Editing a minibinder against a DUF6879 domain protein

The surface covered by this 70-residue minibinder is a patch of strands and adjoining loops on a DUF6879 domain-containing protein from Pseudonocardia. The binder meets it mainly with its second and third helices. All structures here are computed, and every effect on binding is a prediction drawn from the modelled interface, not a measurement.

Target sequence: MMTAAELRDFIREHFTETAFRLETLQQYEVASDGNDFGRYLRGEDAPTPERKGKWLQRLRDERDAGLYRHRVRIVTAPITDYTRFECEWGYAPNAEAGEDIRILDLSERDMPVVRYADEDFWLLDNEHAVSMHYGMAGEFLGASREPANIQALRNVRDVLWASAEPFSQWWARHPELHRDRRRAA

Starting binder sequence: MDIEEEIEELAKKFAESGKDLEDAYFEFKEFLRKNYDEYGFSTLEWSKALRKFLSLFQDFKKEKKKKESQ

In silico complex, binder last:
């Protein structure tokens, strides 16, 4: 089973054209975020620039090299502070840097019927699938190669991608979720 | 037996057998796949069942290790 570091190396090796990620949880425990969620809640202006700046530059380099990184995030009501944090300090700048992000908001759209829908996964170059393992609190437990289920995961990607809305459109339609607008709502 | 009882029994059985987490995950996933229509899972119910299984499996492994150290 791959650790976070081994997964990063695996993605680097097998992401030469496309990478797709499905995110199904409403909370993730992400060590690389450091204390940024707490900083967001306290009203600080921006995430840790050293860490976030490196990631944004990697996204730009990928786009400039013709690599296509895309994801679907499934969200459910009520939208939590954690999800708002991910949207405002994560998805918004990532989308500007070149990540193609879509939201499947189940308070607005029905969950499509998809067989063998899995937990979170990566699909790299349409040929390498990785299942992401999480505990009940959203803690990352590891990742495993999924060699036998590739076509089912391609179908899950295609169905959920078609059902999801581009992040920038969804986020613009929900000003009540933005941190600076909550006091006015 | 309902799905919640089945998850717990399989997690305990696999943990007591000495399986590692990856082997237990794939065996449990195969169990879910074979019984998919019986339980009528959605994508989110499937994901939750997998996470519940893994959490229980880790708990039972900790219990086994604690007993062996006594």

On the target, the strands contribute Ser131, His133, Tyr134, Leu141 and Ser144. The loops supply the acidic Asp118, Glu119 and Glu146, the neighbouring pair Arg115 and Tyr116, and nonpolar residues such as Met1, Leu106, Met111 and Met136. Each design below is made from, and compared with, the best one so far, called the template.

1. The first design combines F26K, W46Y and S55M. Binder Phe26, in helix 2, rests against the target's Ser144. In helix 3, Trp46 lies against target Asp118, and Ser55 hydrogen-bonds to the backbone of target Met136. If we introduce these edits, what we see is much looser predicted binding. The design has no reliable pose from which to read new contacts. Methionine cannot replace a serine hydroxyl, but any of the three edits could be responsible. The starting design remains the template.

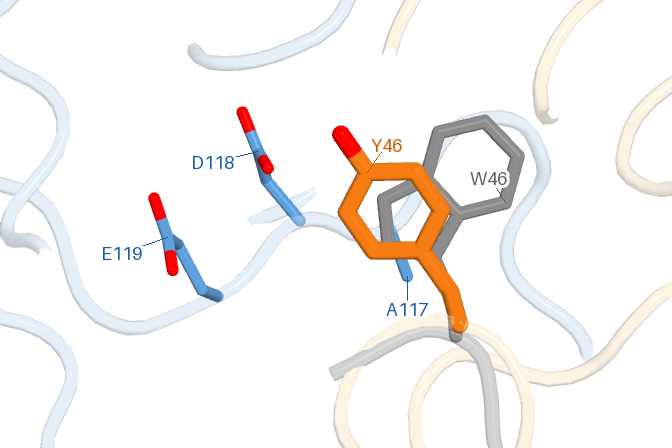
W46Y, laid onto the template's pose near target Ala117, Asp118 and Glu119, with the old side chain gray, the new one orange and target residues blue. The close-ups each come from a single predicted structure, whose polar contacts are dashed; the text follows the consensus of the predictions, so the two can differ.

2. The edit R33Y replaces a helix 2 arginine that lies against the target's Tyr116. Predicted binding with R33Y improves. The new tyrosine keeps that contact, and binder Tyr25 gains a hydrogen bond to target Glu146. The ring may suit its aromatic neighbour, or the benefit may come from removing a positive charge near target Arg115. This design becomes the template.

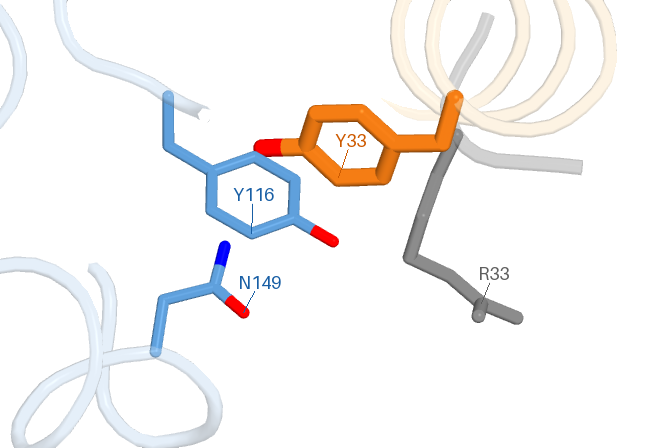
R33Y beside target Tyr116 and Asn149.

3. At the same position, Y33D exchanges the ring touching target Tyr116 for a short acidic side chain. The substitution is predicted to be about neutral with respect to affinity. Binder Asp33 hydrogen-bonds to target Tyr116 and, through its own backbone, to Arg115, while binder Lys29 loses its salt bridge to target Glu146. A ring is evidently not required, which suggests that losing the arginine was what helped. The template keeps Tyr33.

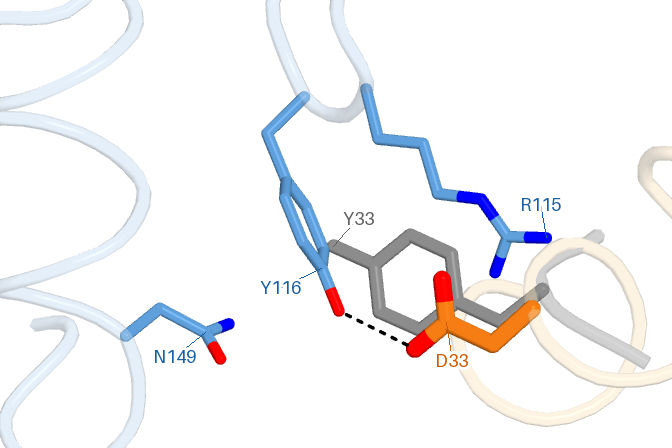
Y33D with target Arg115, Tyr116 and Asn149.

4. This design pairs E22M with K48L. Binder Glu22, in helix 2, touches the target's Met1 and Ser144 and hydrogen-bonds to the serine, while Lys48, in helix 3, lies along target Met136. Bearing these substitutions, the binder is predicted to bind much less strongly. It cannot be placed on the target with confidence. Both edits trade a charged group for a nonpolar one, and losing the Glu22 hydrogen bond is a plausible, though unisolated, cause. Neither edit is kept.

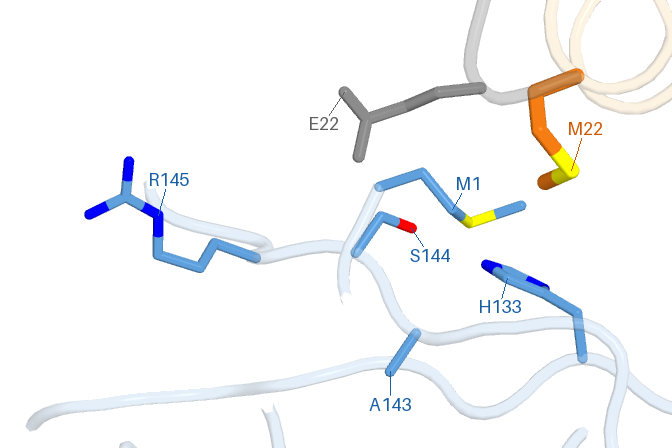
E22M among target Met1, His133, Ala143, Ser144 and Arg145.

5. The edits L21A and L32Q alter two leucines of helix 2. Leu21 sits against the target's Met1, and Leu32 only grazes target Asp118. Applied to the template, they yield a far looser binder in the prediction. The model offers no trustworthy arrangement of the complex. Alanine may be too short to reach Met1, and glutamine could disturb packing between the binder's own helices, but the two effects cannot be separated. The template stands.

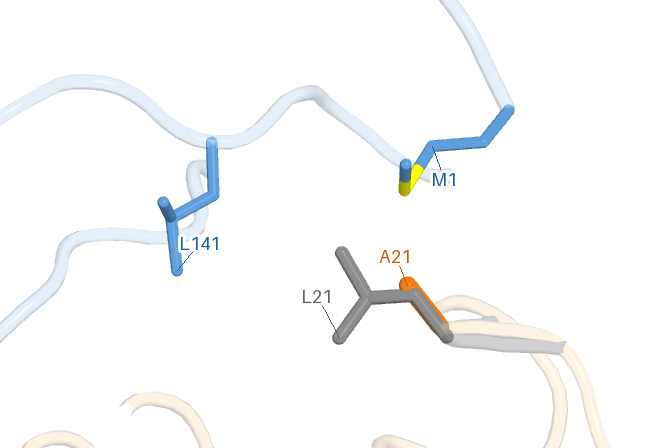
L21A, laid onto the template's pose, with target Met1 and Leu141.

6. Here E22H, R51Y and L54K come together. Binder Glu22 holds the hydrogen bond to target Ser144. In helix 3, Arg51 lies across the target's Leu25, Tyr134 and Gly135, and Leu54 meets its His133 and Leu141. If we introduce all three edits, we see much looser computed binding. The pose is too uncertain to interpret. A lysine charge beside Leu141 could be costly, as could either of the other changes. All are discarded.

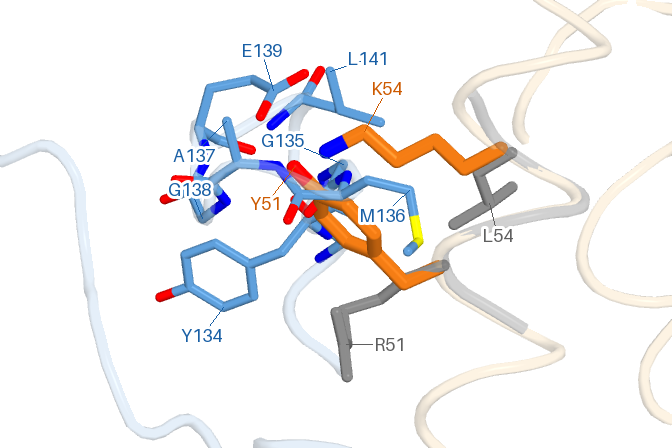
R51Y and L54K, laid onto the template's pose, near target His133, Tyr134, Gly135, Met136 and Leu141.

7. The edits F26M and Q58M place a methionine in each contacting helix. Binder Phe26 rests on target Ser144, and Gln58 just brushes target Leu141. Modelled binding with this pair worsens. Met58 settles against Leu141, but Met26 makes only slight contact with the target's Ser144 and Glu146. Binder Tyr25 and Lys29 lose their bonds to Glu146, and Tyr36 leaves target Arg115. Gains elsewhere, including a hydrogen bond from binder Tyr33 to target Asp118, apparently do not make up the difference. The template is unchanged.

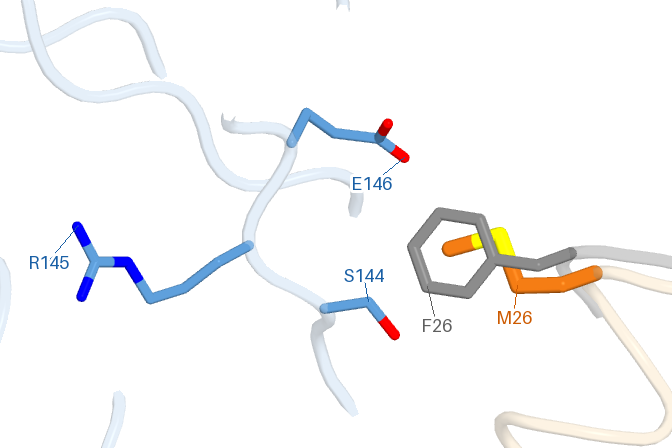
F26M next to target Ser144, Arg145 and Glu146.

8. This design carries L21I, F26D and L32F, all in helix 2, where the old residues touch target Met1, Ser144 and, faintly, Asp118, respectively. The substitutions greatly reduce predicted affinity for the target. No dependable pose emerges. Aspartate at 26 would bring a negative charge near target Glu146, while the other edits reshape nonpolar packing, so no single cause can be assigned. None is carried forward.

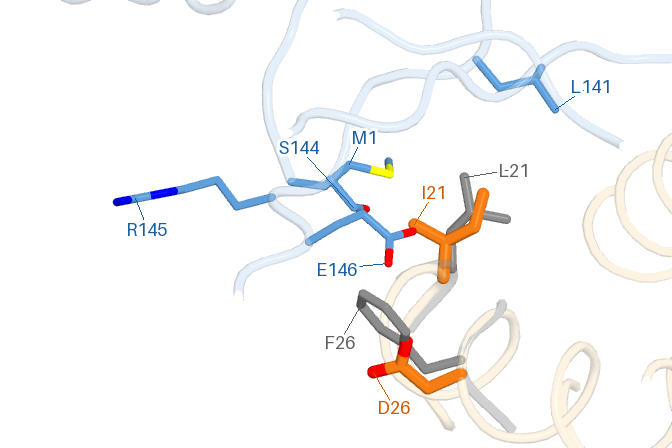
L21I and F26D, laid onto the template's pose, with target Met1, Leu141, Ser144, Arg145 and Glu146.

9. Next come Y25L and K48E. Binder Tyr25, in helix 2, hydrogen-bonds to the target's Glu119 and Glu146 and lies against Glu119 and His133, while Lys48 contacts target Met136. Bearing these edits, the binder is expected to bind less strongly. Leu25 retains only the His133 contact, and Glu48 still touches Met136, now joined by binder Lys52. Binder Phe26 also leaves target Ser144, and Asp37 loses its salt bridge to target Arg115. Leucine's inability to bond to the glutamates is a likely factor, although the charge reversal may contribute. We keep the template.

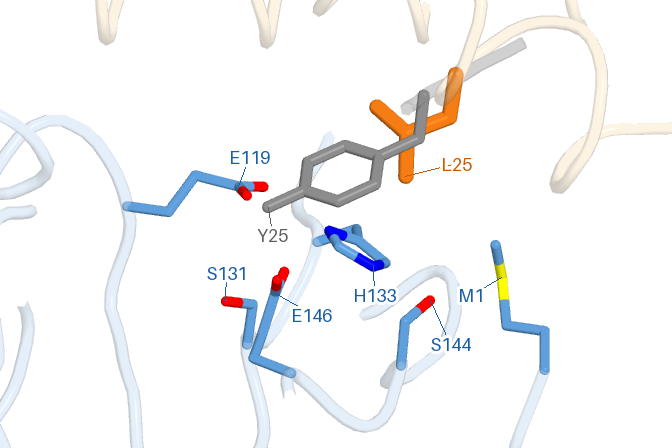
Y25L among target Glu119, Ser131, His133 and Glu146.

10. The single edit E22R reverses the charge of the binder residue that touches target Met1 and hydrogen-bonds to Ser144. Applied to the template, it yields a much looser predicted binder. The complex has no convincing pose, and this time the effect belongs to one position. Together with the methionine and histidine designs, this suggests that the site favors glutamate, perhaps as a hydrogen-bond acceptor. Arginine might also be repelled by target Arg145. Glu22 stays.

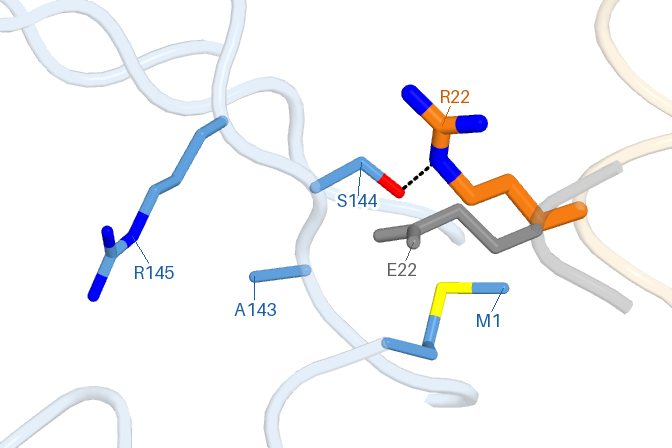
E22R near target Met1, Ala143, Ser144 and Arg145.

11. The edits Y25F and K52R are chemically conservative. Binder Tyr25 bonds to target Glu119 and Glu146, and Lys52, in helix 3, scarcely reaches target Met136. If we introduce both, we see far looser predicted binding. The binder's placement becomes uncertain. Phenylalanine, like leucine, has no side-chain donor for the glutamates, which points to the missing hydroxyl, though K52R is not excluded. The pair is set aside.

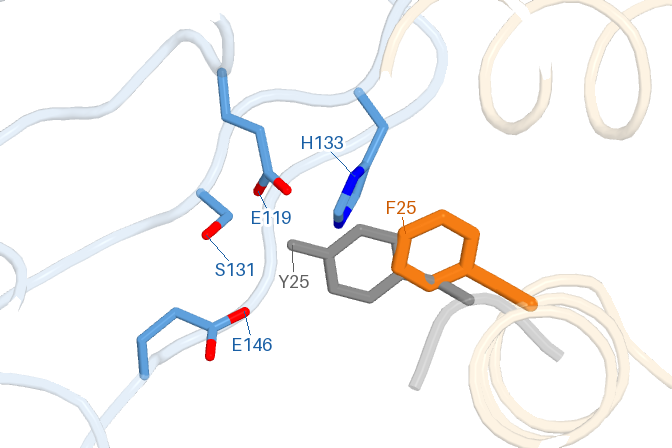
Y25F facing target Glu119, Ser131, His133 and Glu146.

12. The edit L44F enlarges a helix 3 residue that lightly touches the target's Thr76 and Leu106. Computed binding with L44F worsens. The ring makes fuller contact with Leu106, and binder Leu21 and Lys52 pick up target Leu141 and Met136, respectively, but binder Tyr25 loses its hydrogen bond to target Glu146. The extra bulk may shift the binder slightly, showing that more contact need not mean a better fit. The template retains Leu44.

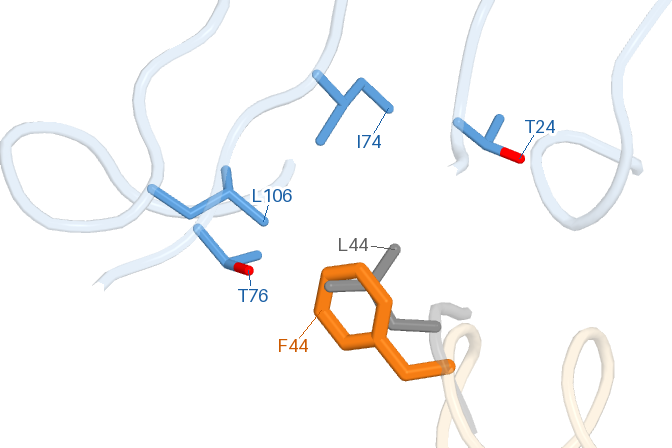
L44F with target Thr24, Ile74, Thr76 and Leu106.

13. This design alters helix 3 with T43I, W46L and K48R. Binder Thr43 sits against the target's Met111, Ala117 and Asp118, Trp46 skims Asp118, and Lys48 lies on Met136. The substitutions enhance predicted affinity for the target. Ile43 keeps the threonine's neighbours, Leu46 fits against Asp118, and Arg48 only grazes Met136. Binder Leu21 gains contact with target Leu141, Lys29 with Tyr116, and Tyr33 hydrogen-bonds to Asp118, while Tyr36 parts from Arg115. Isoleucine plausibly suits the nonpolar Met111 and Ala117, and a smaller residue at 46 may allow a closer approach, but the credit belongs to the set. All three edits enter the template.

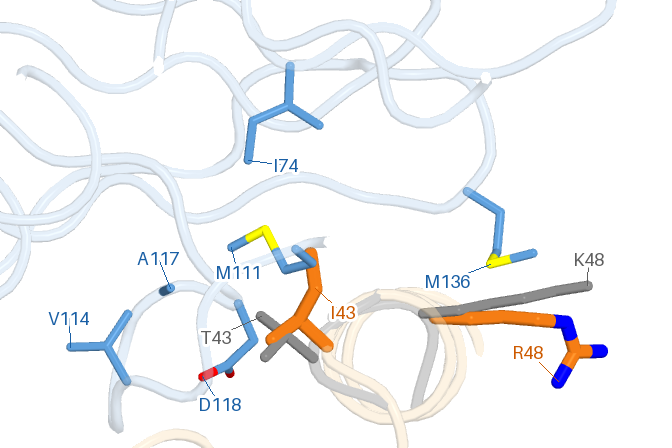
T43I and K48R, shown with target Met111, Val114, Ala117, Asp118 and Met136.

14. The edits Y25R and K29R lie a turn apart on helix 2. Binder Tyr25 now hydrogen-bonds to target Glu119 and touches His133, while Lys29 lies on target Tyr116 and forms salt bridges with Glu119 and Glu146. Bearing both substitutions, the binder is predicted to bind more strongly. Arg25 takes over the salt bridges to the glutamates and keeps the His133 contact. Arg29 stays on Tyr116 and pairs with target Asp118. Binder Tyr33 adds a hydrogen bond to the Tyr116 backbone, although binder Phe26 and Leu46 lose their contacts. The arginines probably work by spreading positive charge and hydrogen-bond donors across the acidic cluster. This design becomes the template.

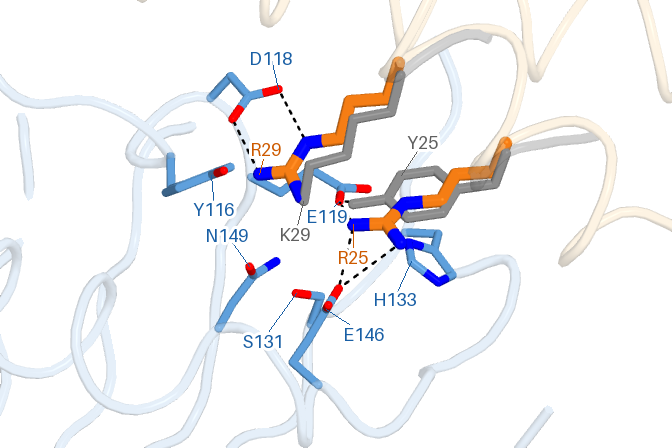
Y25R and K29R facing target Tyr116, Asp118, Glu119, His133 and Glu146.

15. The edit R51Y, now on its own, replaces the binder arginine lying across target Leu25, Tyr134 and Gly135. Applied to the template, it yields a looser binder in the model. Tyr51 hydrogen-bonds to the target's Thr24 and Asp120 and touches Leu25, Glu119 and Tyr134. Binder Leu54 moves from target Leu141 to His133, and Gln58 meets Leu141. These contacts do not readily explain the decline, though positive charge may matter so near acidic residues. Arg51 is retained.

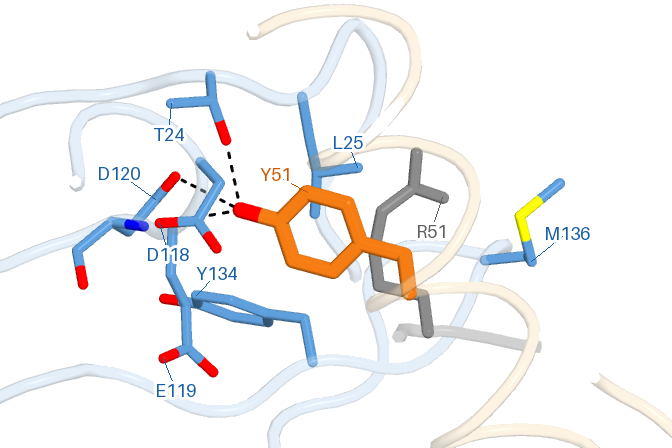
R51Y among target Thr24, Leu25, Glu119, Asp120 and Tyr134.

16. The edits L44Q and S55T both fall in helix 3. Binder Leu44 rests on target Leu106, and Ser55 touches target Met136 and hydrogen-bonds to its backbone. If we introduce them, we see roughly steady predicted binding. Thr55 preserves the hydrogen bond, Gln44 makes only glancing contact with the target's Ile74, Thr76, Leu106 and Met111, and binder Arg29 gains a hydrogen bond to the backbone of target Tyr116. A hydroxyl seems sufficient at 55, and close packing at 44 appears dispensable. The template is unchanged.

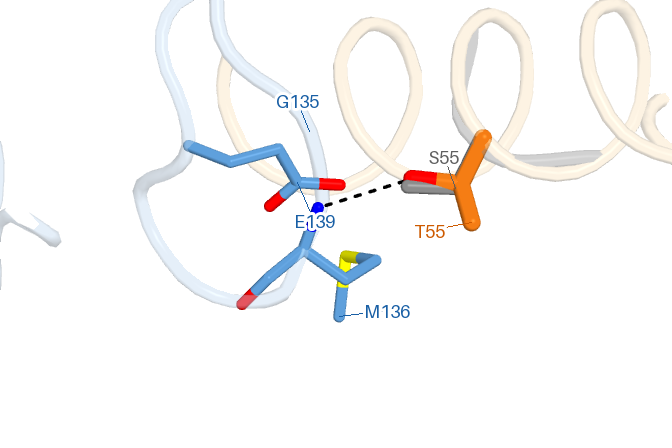
S55T beside target Gly135, Met136 and Glu139.

The best design overall is design 14, carrying Y25R, K29R, R33Y, T43I, W46L and K48R. Its interface is modelled with confidence, and it is predicted to bind far better than the starting design.

Final binder sequence: MDIEEEIEELAKKFAESGKDLEDARFEFREFLYKNYDEYGFSILELSRALRKFLSLFQDFKKEKKKKESQ

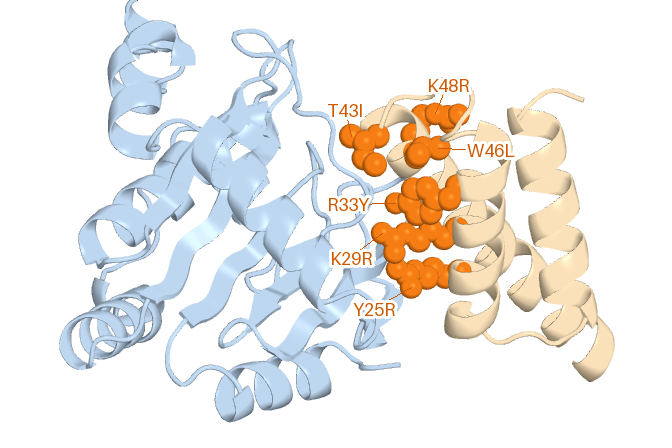
The final complex, with the target pale blue, the binder pale orange and side chains that differ from the start as orange spheres.

For this target, the predictions favor a binder whose second helix answers the acidic cluster of Asp118, Glu119 and Glu146, best achieved here with arginines together at binder positions 25 and 29. They favor glutamate at 22 for target Ser144, and tyrosine or aspartate over arginine at 33, beside target Arg115 and Tyr116. On the third helix, they favor arginine at 51 and a small hydroxyl-bearing residue at 55 for the backbone of target Met136. Nonpolar contacts complete the modelled interface, with binder Leu21 and Leu54 at target Leu141 and Ile43 at target Met111 and Ala117, although none of these is tested alone.

The clearest edits to avoid are arginine at binder position 22, phenylalanine at 44 and tyrosine at 51, each of which weakens predicted binding by itself. Nonpolar residues at 25, and replacements of Leu21, Phe26 or Leu32, appear only in combinations that fare poorly, so the predictions argue against them with less certainty.